The target was a bacterial YdhG-like domain-containing protein.

Target sequence: MASSKAKTVDEYLAELPEERRAVMSAVRQLVNRHLPAGYVETMNWGMVCWEIPLSRYPNTYNKQPLSYVALAAQKQYYALYLTTCHENSAQDVVLRNAYADAGKRLDMGKSCLRFKSLDDLLPDVIGGVIASTPVDAYIAHYEASRARK

Starting minibinder sequence: MKTRIQLLHEELVRRHAEAIARGASDRQITRMILRGAQGLNKDEKQELSDLFRAHEDDPDLVAFGVAVILMVDRPSFYDQ

Backbone model:
Amino acid sequence: MASSKAKTVDEYLAELPEERRAVMSAVRQLVNRHLPAGYVETMNWGMVCWEIPLSRYPNTYNKQPLSYVALAAQKQYYALYLTTCHENSAQDVVLRNAYADAGKRLDMGKSCLRFKSLDDLLPDVIGGVIASTPVDAYIAHYEASRARK
Amino acid sequence: MKTRIQLLHEELVRRHAEAIARGASDRQITRMILRGAQGLNKDEKQELSDLFRAHEDDPDLVAFGVAVILMVDRPSFYDQ
């Protein structure tokens, strides 16, 4: 099931078999442990999203909250979307170097970290990436990108 | 009859395959997909995302289904 109809994160996780639910819950906890203040967990787009609510920043070009992190259970793997890990960003470089130093294979593309088990992850490095961009800095990056259009 | 988004999805999948065949970089391909998704409203983005995410044997196409939602509204990395 590529896109869930669940309206809450708890409903989404409850749809999953116990083993997959445990993995998704562990990653959800990892994100929430490191998440800067002001991002809000919600169910959006058929997946778990951490967003800046419109009440904080309504000036988005399509009137949707700015997404920062997302998490989905795909058919054959899990996907953690780290929006700051776009090609050659500081966060992308940190993550890739850490995986290389640990001798682990990184399955990363288009800001999407794909994994099949918790053992595929480096929680401390991933937590650092999640912690790296406070809400005000993320908004500033968004506004800068709109000016370059 | 196919919707406008179904036609867009088919075109982007075709362009993706052509770009892979000619050796285009991940940056070039991502830029093409995200530009194709700009200007879509929420329902259109959801439809496009669902169409990409249905490619269950192609993780790269599935990732584009999420990228058109999350990345089209963020700091542009394809201009760097």

Every structure and binding effect described here was predicted by computation, and none was measured.

The first design carried A67L, and the swap was predicted to enhance affinity. Ala67, on binder helix 4, had made no lasting contact, whereas leucine reached target Lys110. Lysine has a long hydrocarbon stem beneath its charge, so a larger nonpolar neighbor probably supplied packing that alanine could not. This design became the current lead.

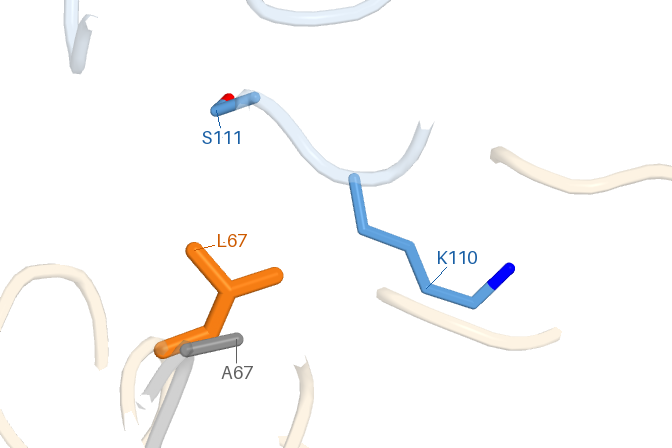
A67L beside target Lys110 and Ser111, with the old side chain in gray, the new one in orange and target residues in blue. These views use one predicted model apiece and draw its polar contacts as dashes; the description keeps to bonds found in a majority of the models.

For I69V+S76E, the computed call was no real difference from the current lead, which was retained. On binder helix 4, valine rested against target Trp45 as isoleucine had. In the binder's tail, Glu76 still touched target Ser145 but lacked serine's hydrogen bonds to that residue's backbone and to target Arg148. Those bonds seemed dispensable in this pairing.

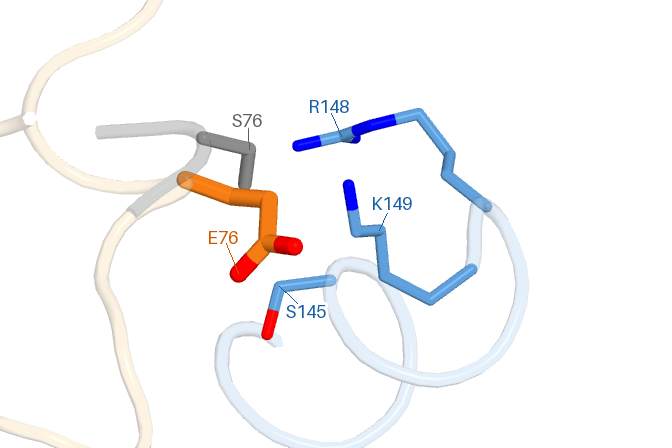
S76E near target Ser145, Arg148 and Lys149.

With Q46W+E56Y in place, the binder was predicted to underperform the current lead. Position 46, on binder helix 3, met target Trp45 with either side chain. In the following loop, Tyr56 stayed against target Lys75 but lost glutamate's salt bridge to it and its contact with target Met1. Removing the charge pair was a plausible cost, although neither swap was tested alone. Both were dropped.

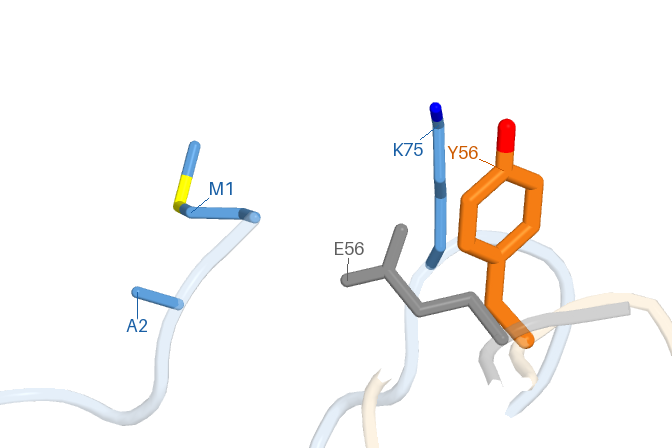
E56Y with target Met1, Ala2 and Lys75.

Tighter binding was computed for F77V. In the binder's tail, Phe77 had touched target His86, His141 and Ser145, and its backbone had hydrogen-bonded to His86. Valine kept only the packing against His86, so the contacts did not explain the gain. A smaller residue may simply have been easier to accommodate. The swap joined A67L in the current lead.

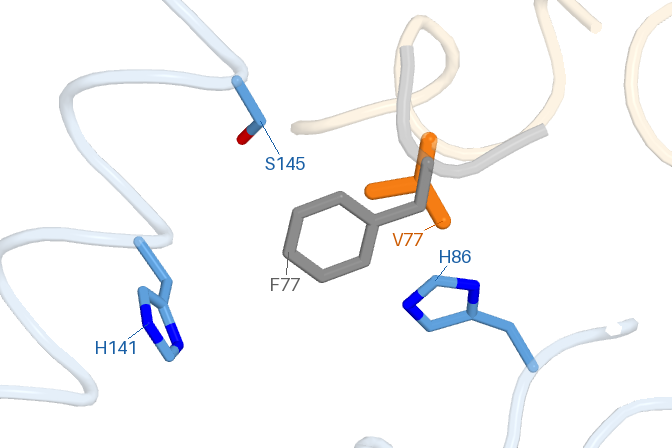
F77V among target His86, His141 and Ser145.

I69V, now on its own, was predicted to be affinity-neutral. Valine is one carbon smaller than isoleucine, yet from binder helix 4 it still reached target Trp45. Either branched, nonpolar side chain apparently suited that ring, and the current lead kept isoleucine.

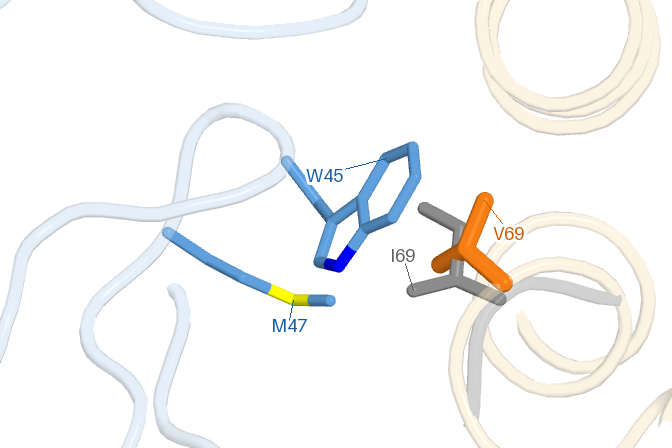
I69V next to target Trp45 and Met47.

For F64S, the modelled call was better binding. Phe64, on binder helix 4, had lain against target Lys110, which serine only grazed. Meanwhile Asp26 and Ile29, on binder helix 2, gained packing against that lysine. Removing the bulky ring may have let the lysine settle among other partners, a reminder that a swap can act through its neighbors. Ser64 was carried forward.

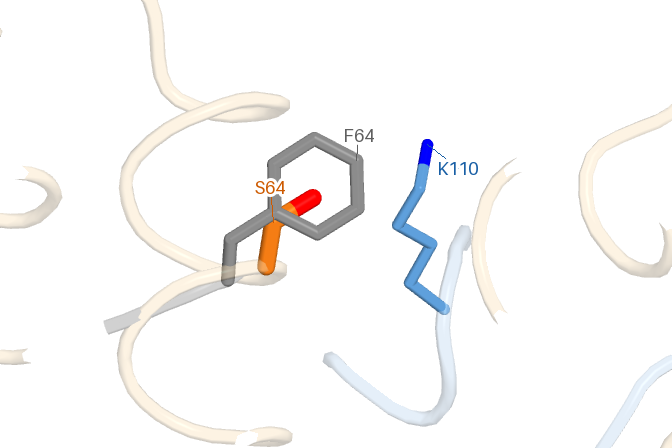
F64S beside target Lys110.

With R27A in place, the binder was expected to roughly match the current lead. Alanine, on binder helix 2, lost arginine's hydrogen bond to the backbone of target Glu87, but kept both the packing and the bond made by its own backbone. Backbone bonds need no particular side chain, which may explain the tolerance. The swap was not adopted.

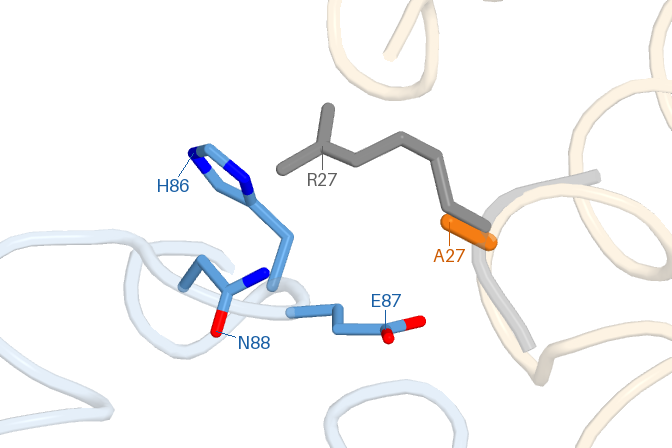
R27A alongside target His86, Glu87 and Asn88.

The computation for K45L+D50H gave tighter binding. Both swaps lay on binder helix 3. Lys45 had only brushed target Asn62, while leucine settled against the aromatic target Tyr61. His50 gave up aspartate's hydrogen bond to target Ser3 and scarcely reached it. Elsewhere, binder Asp73 exchanged its contacts with target Tyr142 for a salt bridge to target Arg146. The new nonpolar contact was an appealing explanation, but the credit belonged to the pair, and both entered the current lead.

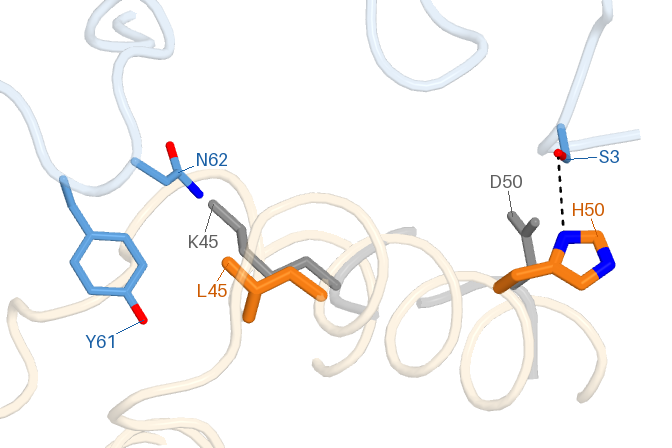
K45L+D50H with target Ser3, Tyr61 and Asn62.

K42R was predicted to leave affinity about where it was. On binder helix 3, arginine preserved lysine's packing against target Trp45 and Gln64 and added hydrogen bonds to target Asn44 and Gln64. However, binder Leu70 lost some of its packing. The changes may have cancelled, or the new bonds may have offered little over bonds to water. The current lead stood.

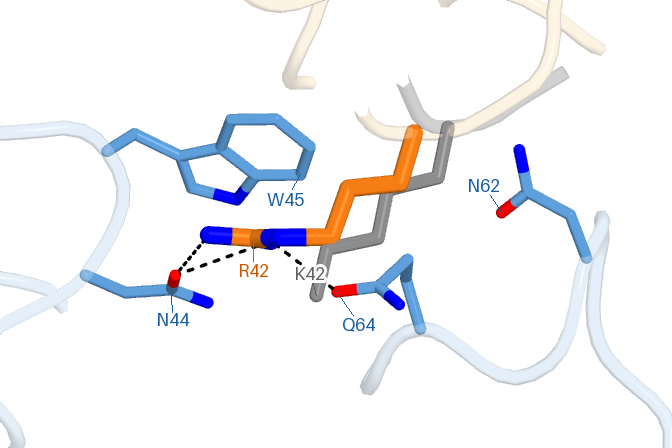
K42R near target Asn44, Trp45, Asn62 and Gln64.

The predicted call on R27K+S64Q was essentially a tie. On binder helix 2, Lys27 held on to target Glu87 but lost arginine's hydrogen bond to target His86. On binder helix 4, Gln64 reached further than serine, lying against target Lys110 and hydrogen-bonding to it, while binder Asp26 lost its salt bridge to that lysine. This looked like an even trade of partners, and neither swap was kept.

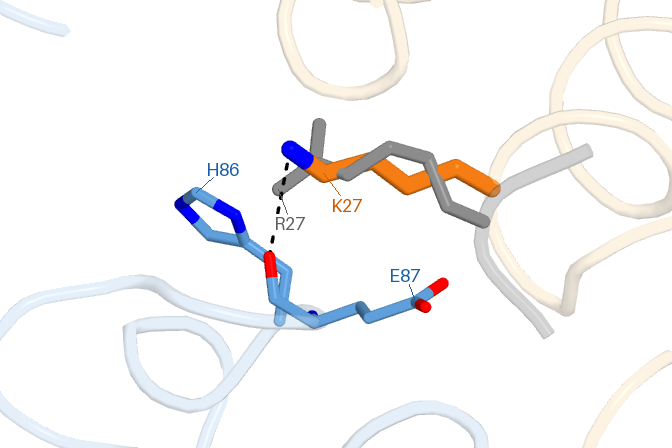
R27K beside target His86 and Glu87.

With D73L in place, the modelled binder fell short of the current lead. Asp73, in the binder's tail, had touched target Tyr61 and paired with the positive charge of target Arg146. Leucine instead met target Leu66 and Tyr142. The binder also shifted, and its Arg27 came away from target Glu87. New nonpolar contacts apparently could not make up for these losses, so aspartate stayed.

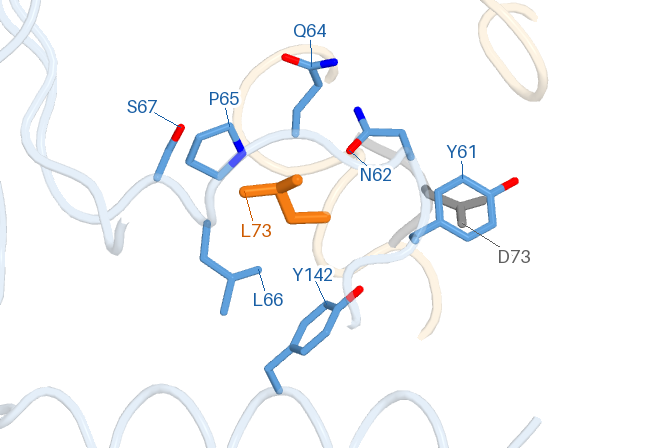
D73L, with the old binder laid onto the new pose, near target residues including Tyr61, Leu66 and Tyr142.

Far weaker binding was computed for P59Y+V62F. At the start of binder helix 4, Pro59 had rested against target Tyr77 and Arg114. Tyrosine kept Arg114 but left Tyr77 for target Cys112, hydrogen-bonding to its backbone. Binder Val62 had only skimmed the surface, whereas phenylalanine pressed against target Gln74, Tyr77 and Ala79. The binder moved, again separating its Arg27 from target Glu87. The added rings probably demanded more room than this patch offered, though their effects could not be separated. Both were discarded.

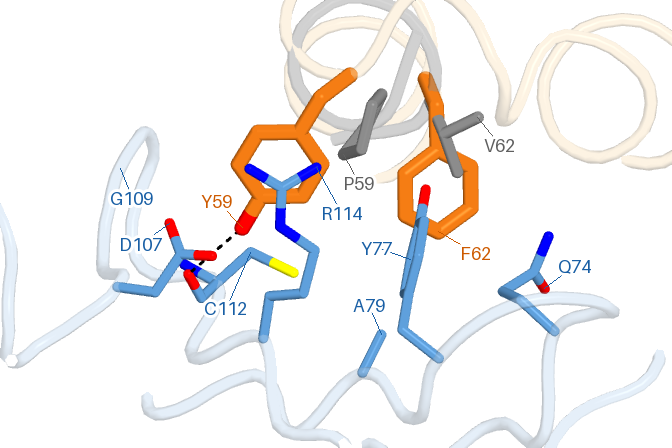
P59Y+V62F among target residues including Gln74, Tyr77, Ala79, Cys112 and Arg114.

L67I came out as neutral for predicted affinity. Isoleucine, on binder helix 4, lay along target Lys110 as leucine had. Together with the earlier gain over alanine, this suggested that nonpolar reach mattered more here than where the side chain branched. Leucine remained in the current lead.

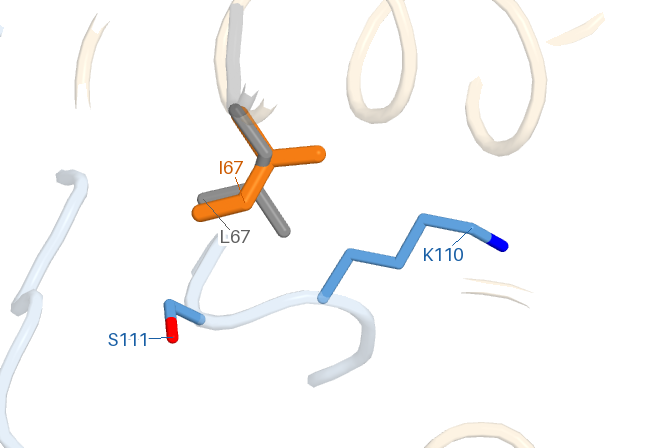
L67I next to target Lys110 and Ser111.

For M71F, the computed call was worse binding. At the end of binder helix 4, phenylalanine kept methionine's contact with target Thr83 and added target Ser111. Yet binder Asp26 and Ile29 lost their packing against target Lys110, and binder Leu45 left target Tyr61. A rigid ring may have disturbed a fit that flexible methionine allowed. The swap was set aside.

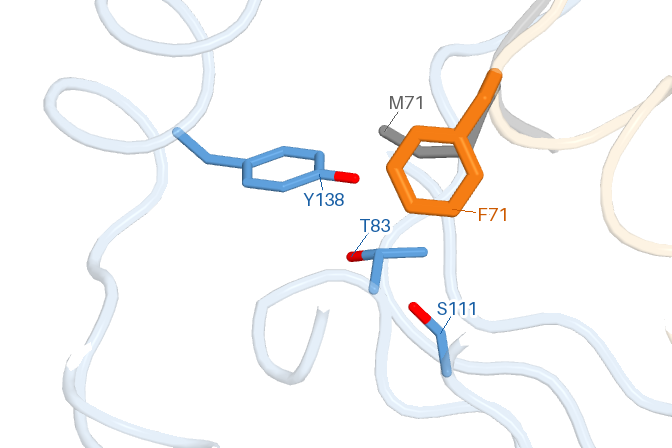
M71F with target Thr83, Ser111 and Tyr138.

With D60F+R74K in place, the binder was predicted to fall far behind the current lead. On binder helix 4, Phe60 replaced aspartate's salt bridge to target Lys110 with simple packing. In the binder's tail, Lys74 retained arginine's hydrogen bond to target Tyr138 and its contact with target Tyr142, but no longer reached target Ser145. Trading a complementary charge for a ring was the more drastic change and the likelier cause, although no design isolated it. Neither swap went forward.

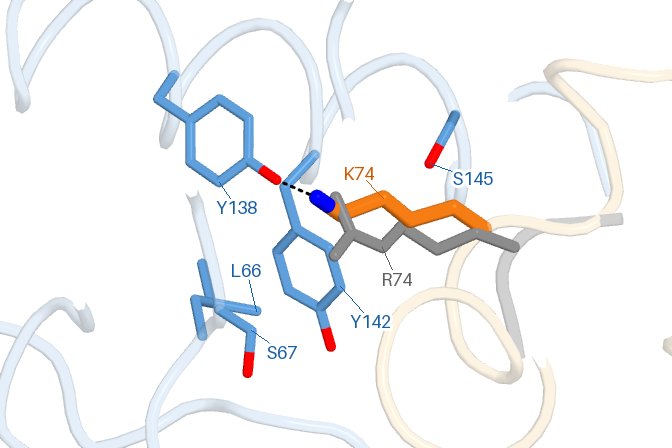
R74K near target residues including Tyr138, Tyr142 and Ser145.

The computation for A37Y gave weaker binding. Ala37, on binder helix 2, had made only glancing contact with target Tyr61, and tyrosine found no consistent partner. Binder Leu45 moved from target Tyr61 to Trp45, and binder Ala63 lost target Lys110. The added bulk may have unsettled its surroundings, but the contacts offered no clear cause. Alanine was retained.

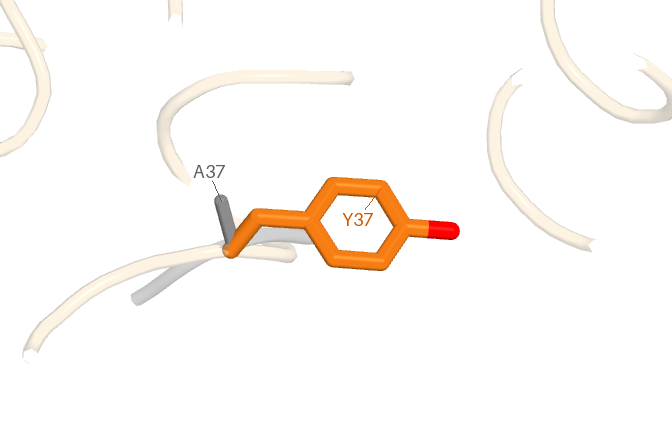
A37Y on the binder, with no target residue close enough to be drawn.

V72A was predicted to have little effect on affinity. Just beyond binder helix 4, alanine still touched target Tyr61 as valine had, suggesting that a small nonpolar group was enough there. The current lead was unchanged.

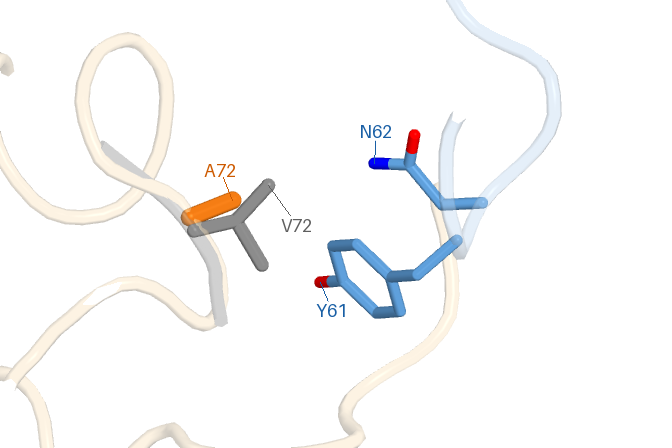
V72A beside target Tyr61 and Asn62.

For L40Y+L70F, the modelled call was no appreciable difference. Position 40, in a binder loop, hydrogen-bonded to target Tyr61 through its backbone with either side chain. On binder helix 4, Phe70 kept leucine's contacts with target Met47, Ser67 and Ala70 but lost target Tyr81 and Thr83. This patch seemed to accept a larger hydrophobic residue without rewarding it, at least in this pairing. Neither swap was kept.

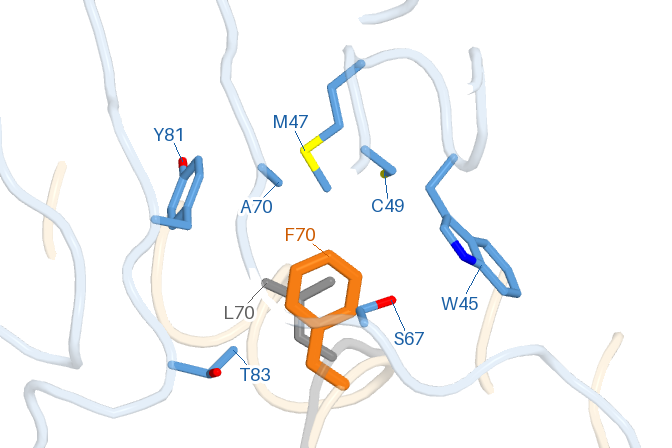
L70F among target residues including Met47, Ser67, Ala70, Tyr81 and Thr83.

The best design overall carried K45L+D50H+F64S+L67 from A67L, together with F77V. It was predicted to bind far better than the starting design, and its interface was modelled with confidence.

Final minibinder sequence: MKTRIQLLHEELVRRHAEAIARGASDRQITRMILRGAQGLNKDELQELSHLFRAHEDDPDLVASGVLVILMVDRPSVYDQ

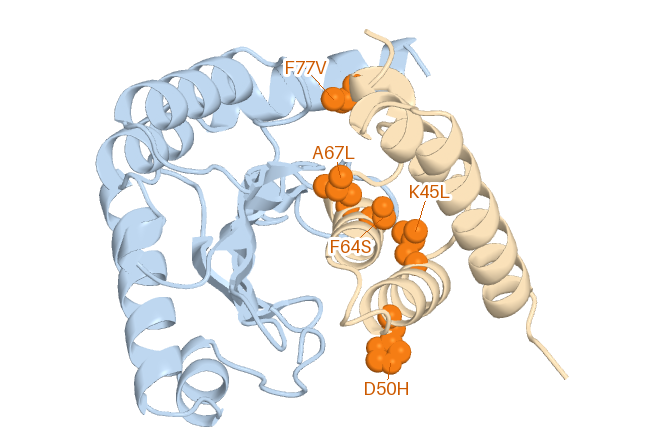
The whole final complex, with the target in pale blue, the binder in pale orange and the side chains that differ from the start as orange spheres.

Taken together, the predictions favored a binder with a nonpolar face of moderately sized side chains. On binder helix 4, Val66 and Leu70 covered target Met47 and Tyr81, isoleucine or valine at 69 met target Trp45, and flexible Met71 met target Thr83. On binder helix 3, Leu45 lay against target Tyr61 and was favored in combination with His50. Around target Lys110, the preferred binder offered leucine or isoleucine at 67, a polar residue rather than phenylalanine at 64, and negative charges at 26 and 60. In the binder's tail, valine at 77 was preferred to phenylalanine beside target His86.

The predictions also favored keeping binder Glu56, Asp60 and Asp73 opposite target Lys75, Lys110 and Arg146, respectively, although only Asp73 was changed on its own. Binder positions 27, 42 and 72 tolerated the swaps tried. The changes to avoid, by these predictions, were removing those acidic partners and adding aromatic bulk at binder position 37, at 71, or at 59 and 62 together.